# Nanobody edits at the interface with the transcriptional regulator Cro

The target was the DNA-binding transcriptional regulator Cro from Burkholderiales, possibly a single domain of it.

Target sequence: MKKTDATRLLGGTTAAAAQAMGITPQAYYQWPEDLPPRLQDRVVAAIARKLLPGALLGDPLPTNKEAA

Starting nanobody, numbered sequentially along the chain: QVQLQESGGGLVQAGGSLRLSCAASGTIDRDYLMGWYRQAPGKERELVAGIILDTIIIYADSVKSRFTISRDNAKNTVYLQMNSLKPEDTAVYYCAALLVPDPSLAYWGQGTQVTVSS

Co-folded model of the target and the binder:
Amino acid sequence: MKKTDATRLLGGTTAAAAQAMGITPQAYYQWPEDLPPRLQDRVVAAIARKLLPGALLGDPLPTNKEAA
Amino acid sequence: QVQLQESGGGLVQAGGSLRLSCAASGTIDRDYLMGWYRQAPGKERELVAGIILDTIIIYADSVKSRFTISRDNAKNTVYLQMNSLKPEDTAVYYCAALLVPDPSLAYWGQGTQVTVSS
């Protein structure tokens, strides 16, 4: 995983990504561009928390306009 | 617009296997999670498995080692191989494509029933 992709998925800014990771922006800035497996695993865990079921996800039913 | 078509659900005995398929009618941006959610009666919908950035795989703890998600990029299709099925796996399984930065932007399949009998 590239750090650029992780930053985009975690909120689009270094500040947002650092907050999602529970670290300072300065610590996040020092991350390598090619994330080692351990840092990738931490990013994936943070993304999984965003994807938990709940009110911020859409309805489970189809939204196709052509269904009629 | 992208449409998701699911197949492969049904009734199976405990310990059995099923394979679900989900075909997308078009290319889905790699920033989407493409994968599967499920909803059992009286429970909230939960993430089962997903693929992000074409290569990064997420599983719910309850299904890891038993379920395997895979993708055929040429066909815009994801597969869920479900092994060692248990009665508690009984649910409606929904194919989903959720934009990871904003998961309220989502495409959903119609759902396929999976029933595991004891």
């Amino acid at each position: 995983m590239k750090k650029t992709d992780a930053t985009r998925l975690l909120g689009g800014t270094t500040a947002a990504a650092a907050q999602a990771m529970g670290i300072t922006p300065q610590a996040y800035y020092q991350w390598p561009e090619d994330l080692p497996p351990r840092l990738q695993d931490r990013v994936v865990a943070a993304i999984a928390r965003k994807l938990l079921p709940g009110a911020l996800l859409g309805d489970p039913l189809p939204t196709n306009k052509e269904a009629a | 617009q992208v449409q998701l078509q699911e197949s492969g659900g049904g009734l199976v005995q405990a310990g059995g296997s099923l394979r679900l398929s989900c075909a997308a009618s078009g290319t889905i941006d790699r920033d989407y999670l493409m994968g599967w959610y499920r909803q059992a009666p009286g429970k909230e919908r939960e993430l089962v498995a997903g693929i992000i950035l074409d290569t990064i795989i997420i599983y719910a703890d309850s299904v890891k080692s038993r379920f395997t998600i895979s993708r055929d990029n040429a066909k815009n299709t994801v597969y869920l191989q479900m092994n060692s099925l248990k009665p508690e796996d009984t649910a409606v399984y929904y194919c989903a494509a959720l934009l990871v930065p904003d998961p309220s932007l989502a495409y959903w399949g119609q759902g396929t029933q999976v029933t595991v009998s004891s």

All structures, and all judgments of whether binding rose, fell or held, were computed rather than measured.

## CDR3 and its neighbouring loops

The first mutant carried S104T in CDR3, where the serine only grazed target L56. It was predicted to bind about as tightly as the starting design and was not kept. The threonine grazed the same residue, so its extra methyl group apparently found little to grip.

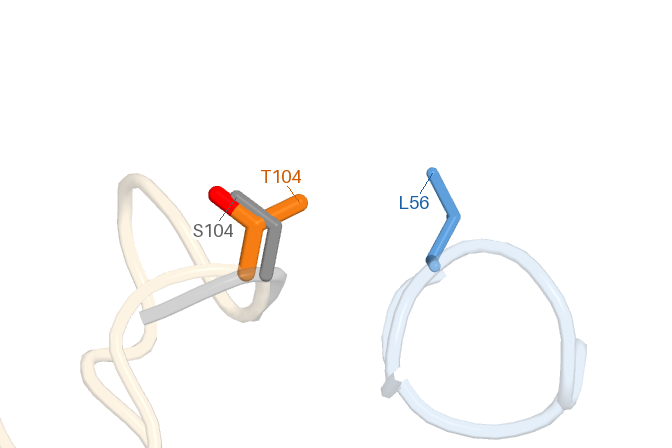
Close-up of S104T beside target L56, with the old side chain in gray, the new one in orange and target residues in blue. In every panel, a dashed line is a polar contact in that particular model; the discussion ignores those that don't recur across predictions.

L53Y/P103I changed two loops. In CDR2, L53 lay against target M1, D5 and L9, while P103 in CDR3 rested on target L51 and L57. Modelled binding dropped sharply, and the mutant was discarded. It could not be placed reliably on the target. The tyrosine may have been too bulky, or CDR3 may have needed the stiffness of proline, but the effects could not be separated.

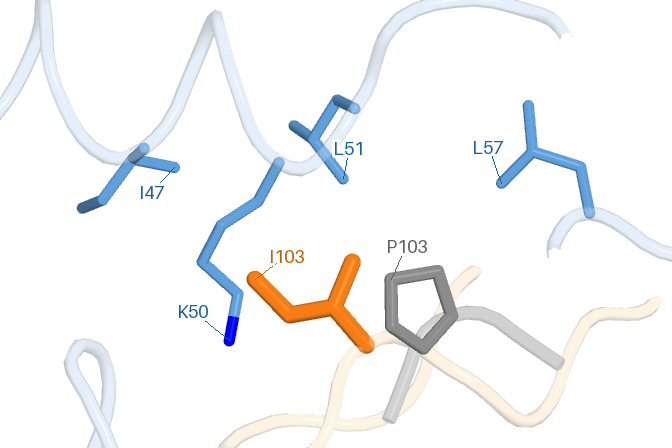
P103I near target I47, K50, L51 and L57, with the mutant laid onto the earlier design's pose.

L33V/I52N shortened a CDR1 leucine that touched target L51 and replaced a CDR2 isoleucine at the fringe of target L9, I47 and L51. The target was expected to be bound far less well, so the starting design remained the best. No dependable binding mode emerged. Both edits withdrew nonpolar surface from beside a hydrophobic patch, and either could have been responsible.

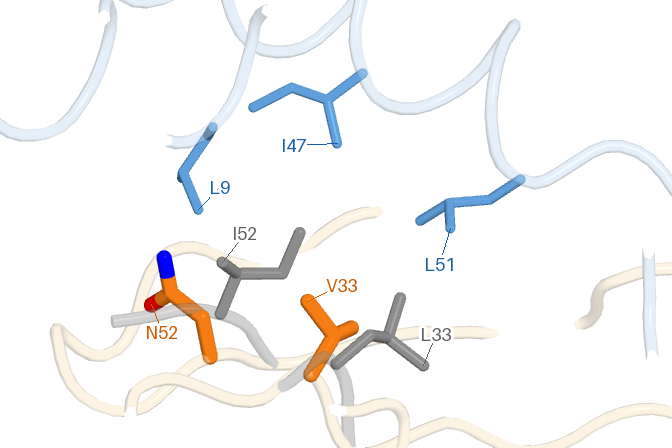
L33V/I52N near target L9, I47 and L51, with the mutant laid onto the earlier design's pose.

## Around target L51 and L9

L98R replaced a CDR3 leucine that sat against target L57. The computed call was better, and this mutant became the best design so far. R98 lay along target L51 and formed a hydrogen bond to its backbone. Arginine probably suited the site because its aliphatic stem can cover a leucine while its guanidinium group donates a hydrogen bond, which leucine's side chain cannot do.

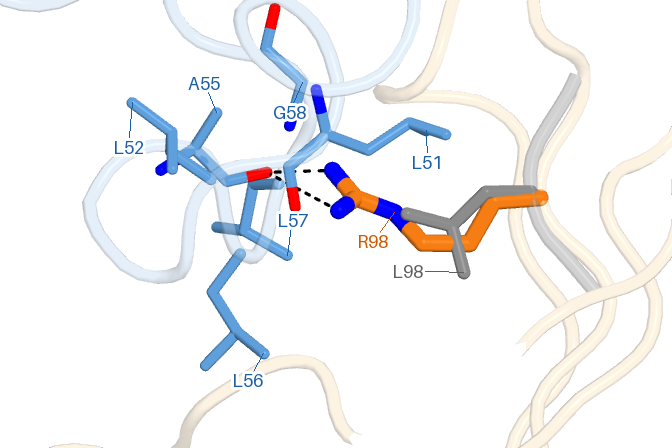
L98R among target L51, L52, A55, L56, L57 and G58.

L53N/R98K altered that arginine together with the CDR2 leucine touching target M1, D5 and L9. The prediction was probably no real difference in affinity, and neither edit was kept. The binder shifted, leaving N53 only brushing target R8 and L9, while K98 still touched target L51 but lacked the hydrogen bond. The salt bridge from binder R30 to target D5 was also lost, as was the contact of binder I58 with target V44. These losses did not explain the level outcome, which suggested that none was indispensable.

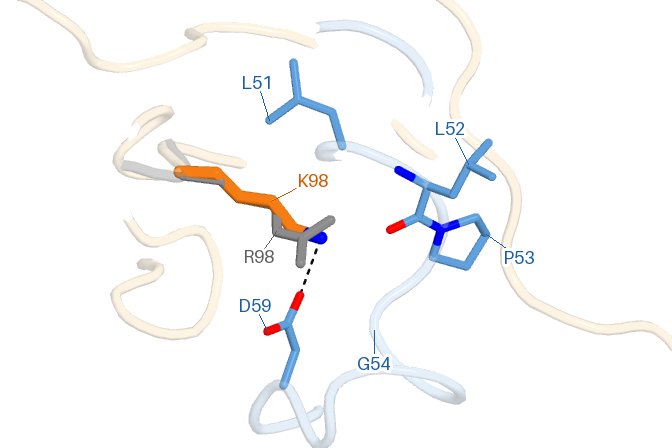
R98K near target L51, L52, P53, G54 and D59, with the old binder laid onto the new pose.

L33F/P101F put aromatic rings in place of the CDR1 leucine on target L51 and a CDR3 proline on target L9. Predicted binding went down, and the pair was set aside. In a shifted pose, F33 still met target L51, but F101 lay on target G11 instead of L9. Binder R30 lost its salt bridge to target D5, and binder V100 lost its backbone hydrogen bond to target K50. A ring at 101 may have displaced CDR3, although that edit was not tested alone.

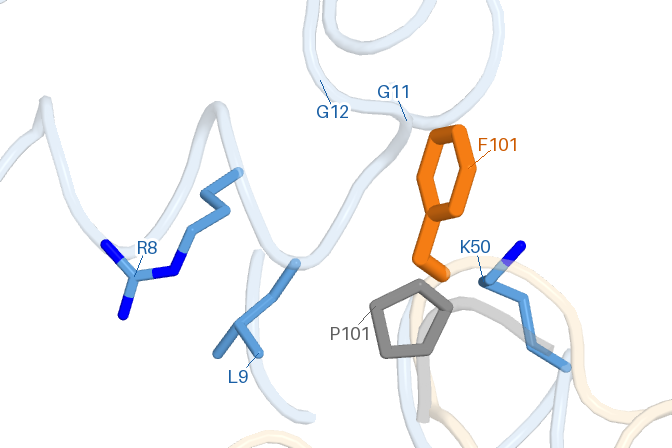
P101F near target R8, L9, G11, G12 and K50.

## CDR1 at target R8 and the flanking contacts

D31S/I56V shortened two side chains. In CDR1, D31 formed a salt bridge with target R8 and lay against both R8 and L9. In CDR2, I56 touched only target M1 in the best design so far, having also reached Q40 and V44 at the start. This binder was predicted to bind far less tightly and was dropped. Its position on the target was uncertain. Loss of the salt bridge was a plausible cause, though the smaller valine could have contributed.

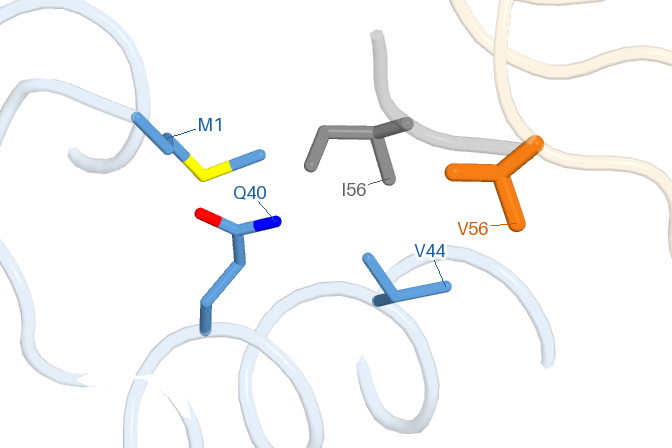
I56V near target M1, Q40 and V44.

S104R introduced a long, positive side chain where the CDR3 serine now made only glancing contact with target G58. Binding held steady in the model, and the serine was retained. R104 merely skimmed target L56 and formed no salt bridge, consistent with a peripheral position that had room for a large polar residue.

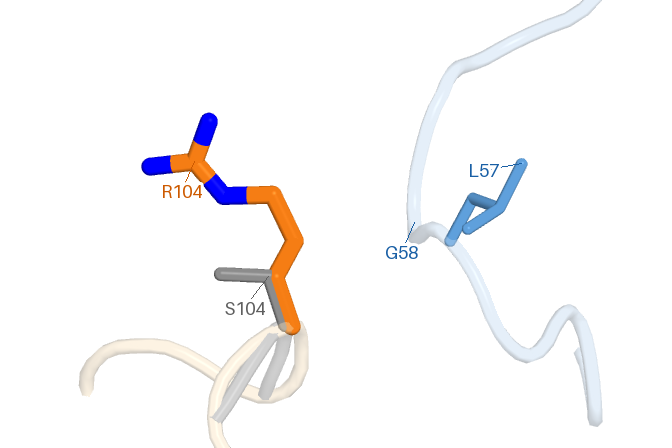
S104R beside target L57 and G58.

R98S/V100A trimmed two CDR3 residues. R98 touched target L51 and hydrogen-bonded to its backbone, while V100 lay against target L9 and I47 and made a backbone hydrogen bond to target K50. The target was predicted to be bound much more weakly, and both edits were rejected. No credible complex was obtained. Serine was probably too short to replace arginine, and alanine would cover less of the hydrophobic patch, but their shares of the loss were unknown.

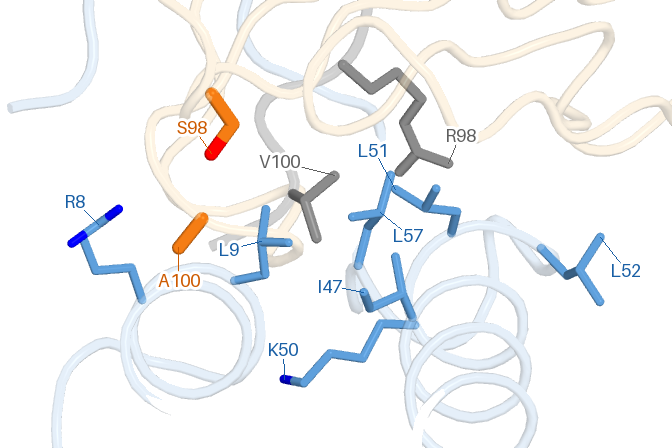
R98S/V100A among target R8, L9, I47, K50, L51, L52 and L57.

D31S was then made alone, changing the aspartate that paired with target R8 and touched target L9. The computed verdict was far worse, and D31 stayed. The mutant found no well-defined placement. Serine keeps a polar group but lacks the negative charge, so the salt bridge seemed important. This edit was enough to account for the result of D31S/I56V, leaving the effect of the valine unresolved.

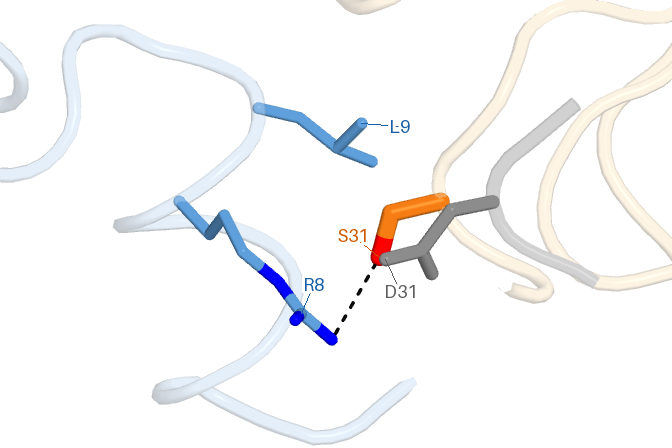
D31S beside target R8 and L9.

D31P/P103V placed a proline at the CDR1 position facing target R8 and L9, and removed the CDR3 proline resting on target L51. The prediction pointed to a large loss in affinity, and the mutant was not carried forward. Its binding geometry could not be established. Proline cannot form the salt bridge and might also have distorted CDR1, so the result said little about valine at 103.

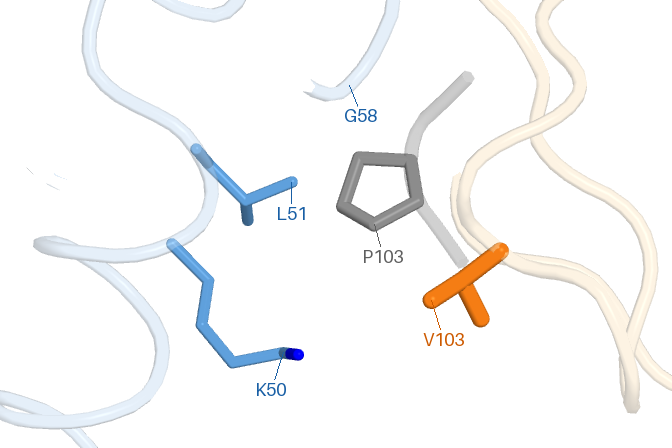
P103V near target K50, L51 and G58, with the mutant laid onto the earlier design's pose.

D31Q exchanged the acidic partner of target R8 for a longer, neutral amide. Computed binding fell steeply, leaving the best design so far unchanged. Again there was no trustworthy pose. Since both a shorter and a longer polar residue had fared badly as single edits, hydrogen-bonding ability appeared to be a poor substitute for the charge and fit of aspartate.

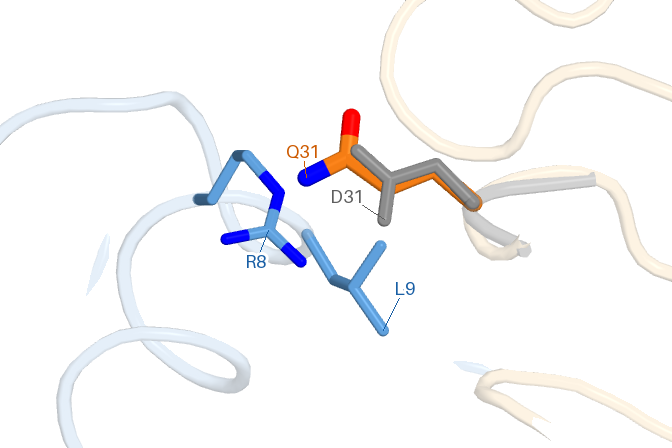
D31Q beside target R8 and L9, with the mutant laid onto the earlier design's pose.

D31S/I52Y combined serine at the position facing target R8 and L9 with tyrosine in place of a CDR2 isoleucine, which now lay against target I47. This binder was expected to hold the target far less tightly and was discarded. It could not be docked with any certainty. The tyrosine evidently did not compensate for D31S, and its own effect could not be determined.

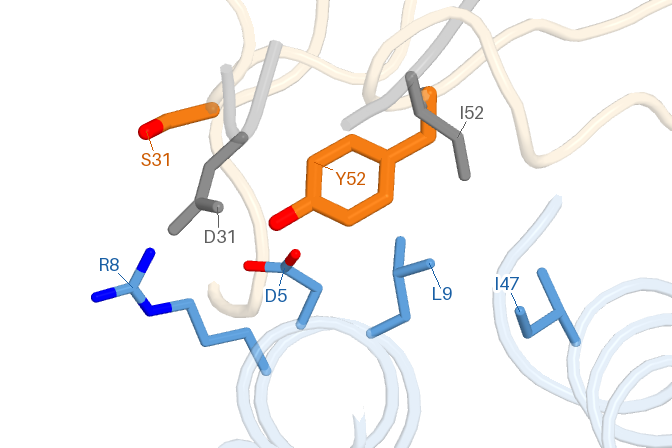
D31S/I52Y near target D5, R8, L9 and I47.

I56P/R98N changed the CDR2 isoleucine on target M1 and the CDR3 arginine that engaged the side chain and backbone of target L51. Binding dropped heavily in the model, and neither edit was adopted. The arrangement of the complex was unresolved. Asparagine, like serine, may have lacked the reach of arginine or lysine, while proline could have bent CDR2 out of shape.

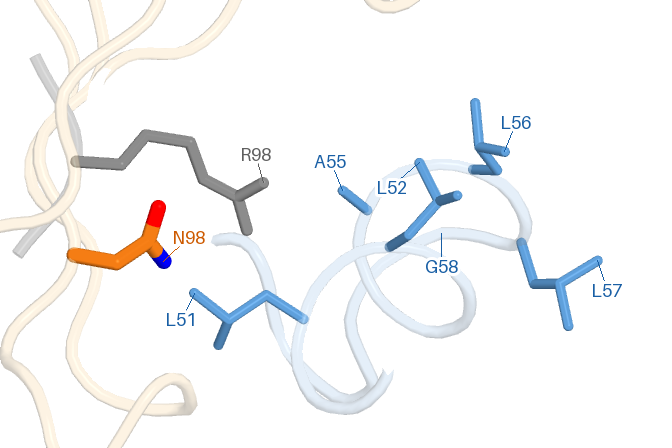
R98N among target L51, L52, A55, L56, L57 and G58.

## The CDR3 edge and the CDR1–CDR2 face

S104V made the CDR3 serine that grazed target G58 nonpolar. The target was predicted to be bound less well, so S104 was kept. V104 made only marginal contact with target P60, and the contacts did not explain the decline. As the similarly shaped threonine and the much larger arginine had been tolerated, this position may have preferred a polar side chain.

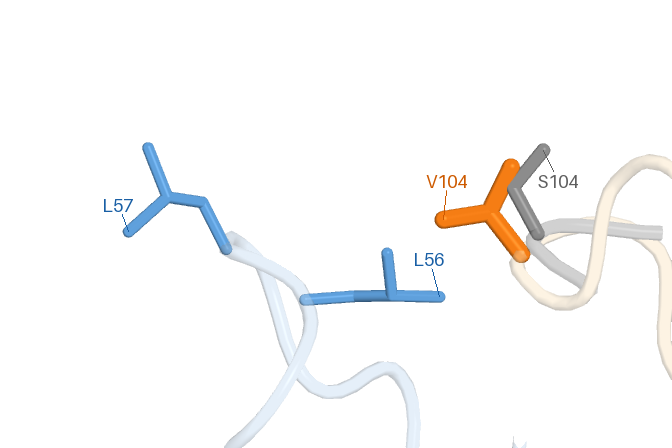
S104V near target L56 and L57, with the old binder laid onto the new pose.

L33F/I56F enlarged the CDR1 leucine on target L51 and the CDR2 isoleucine on target M1. The predicted call was better, and both edits joined L98R in the best design so far. F33 remained on target L51, while F56 spanned target M1, Q40 and V44, although binder I58 lost its contact with V44. The wider reach of the ring at 56 offered a likely reason, but neither edit was isolated. Because F33 appeared in this mutant as well as in L33F/P101F, the earlier decline more likely involved F101.

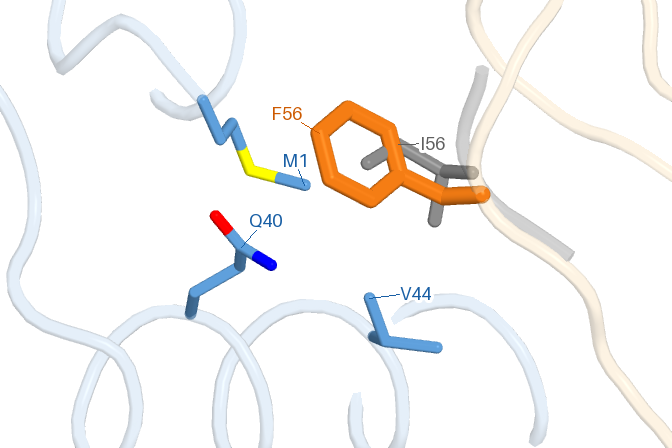
I56F against target M1, Q40 and V44.

D31N/F56I replaced the aspartate facing target R8 and L9 with its neutral amide, and restored isoleucine where phenylalanine had covered target M1, Q40 and V44. The modelled result was a probable large loss in affinity, and the mutant was rejected. No reliable structure of the complex emerged. Asparagine keeps the shape of aspartate without its charge, so the outcome fitted a need for the salt bridge, though removing the ring may have added to the loss.

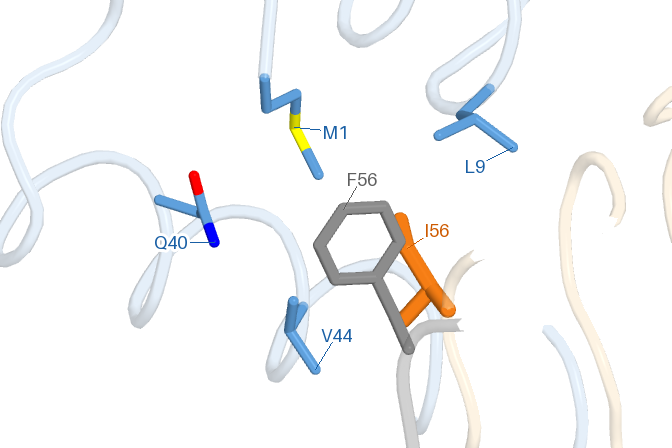
F56I near target M1, L9, Q40 and V44.

## The resulting complex

The best design overall carried L33F/I56F/L98R. It was predicted to bind far better than the starting nanobody, with moderate confidence in the modelled interface.

Final sequence: QVQLQESGGGLVQAGGSLRLSCAASGTIDRDYFMGWYRQAPGKERELVAGIILDTFIIYADSVKSRFTISRDNAKNTVYLQMNSLKPEDTAVYYCAARLVPDPSLAYWGQGTQVTVSS

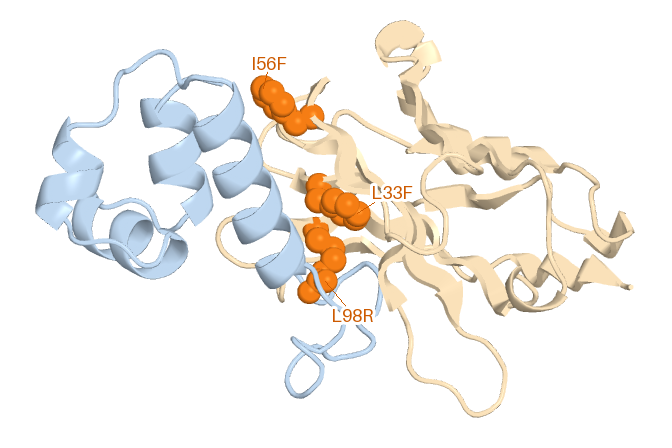
The whole final complex, with the target in pale blue, the binder in pale orange and the side chains that differ from the start as orange spheres.

## What the target favors

The predictions most clearly favored aspartate at binder position 31, paired with target R8. Every mutant that replaced it fared far worse, including the single edits to serine and glutamine. Glutamate was not tested. The nearby salt bridge from binder R30 to target D5 seemed less essential.

Around target L51, the models favored a long, basic residue at binder position 98. Arginine gave the only gain traceable to a single edit, and lysine was tolerated alongside L53N, whereas pairs containing serine or asparagine there did poorly. Binder Y37 also hydrogen-bonded to the L51 backbone but was never varied.

Much of the remaining site called for hydrophobic cover. The predictions favored phenylalanines at binder positions 33 and 56 as a pair, the first on target L51 and the second across target M1, Q40 and V44. Binder I52 and V100 covered target I47, binder L53, V100 and P101 met target L9, and binder P103 rested on target K50 and L51.

Although the evidence came from paired edits, the predictions argued against shrinking the residues at binder positions 33, 52 and 100, replacing the prolines at 101 and 103, or putting tyrosine at 53. At the peripheral position 104, they favored staying polar: threonine and arginine brought no gain, and valine lowered predicted binding.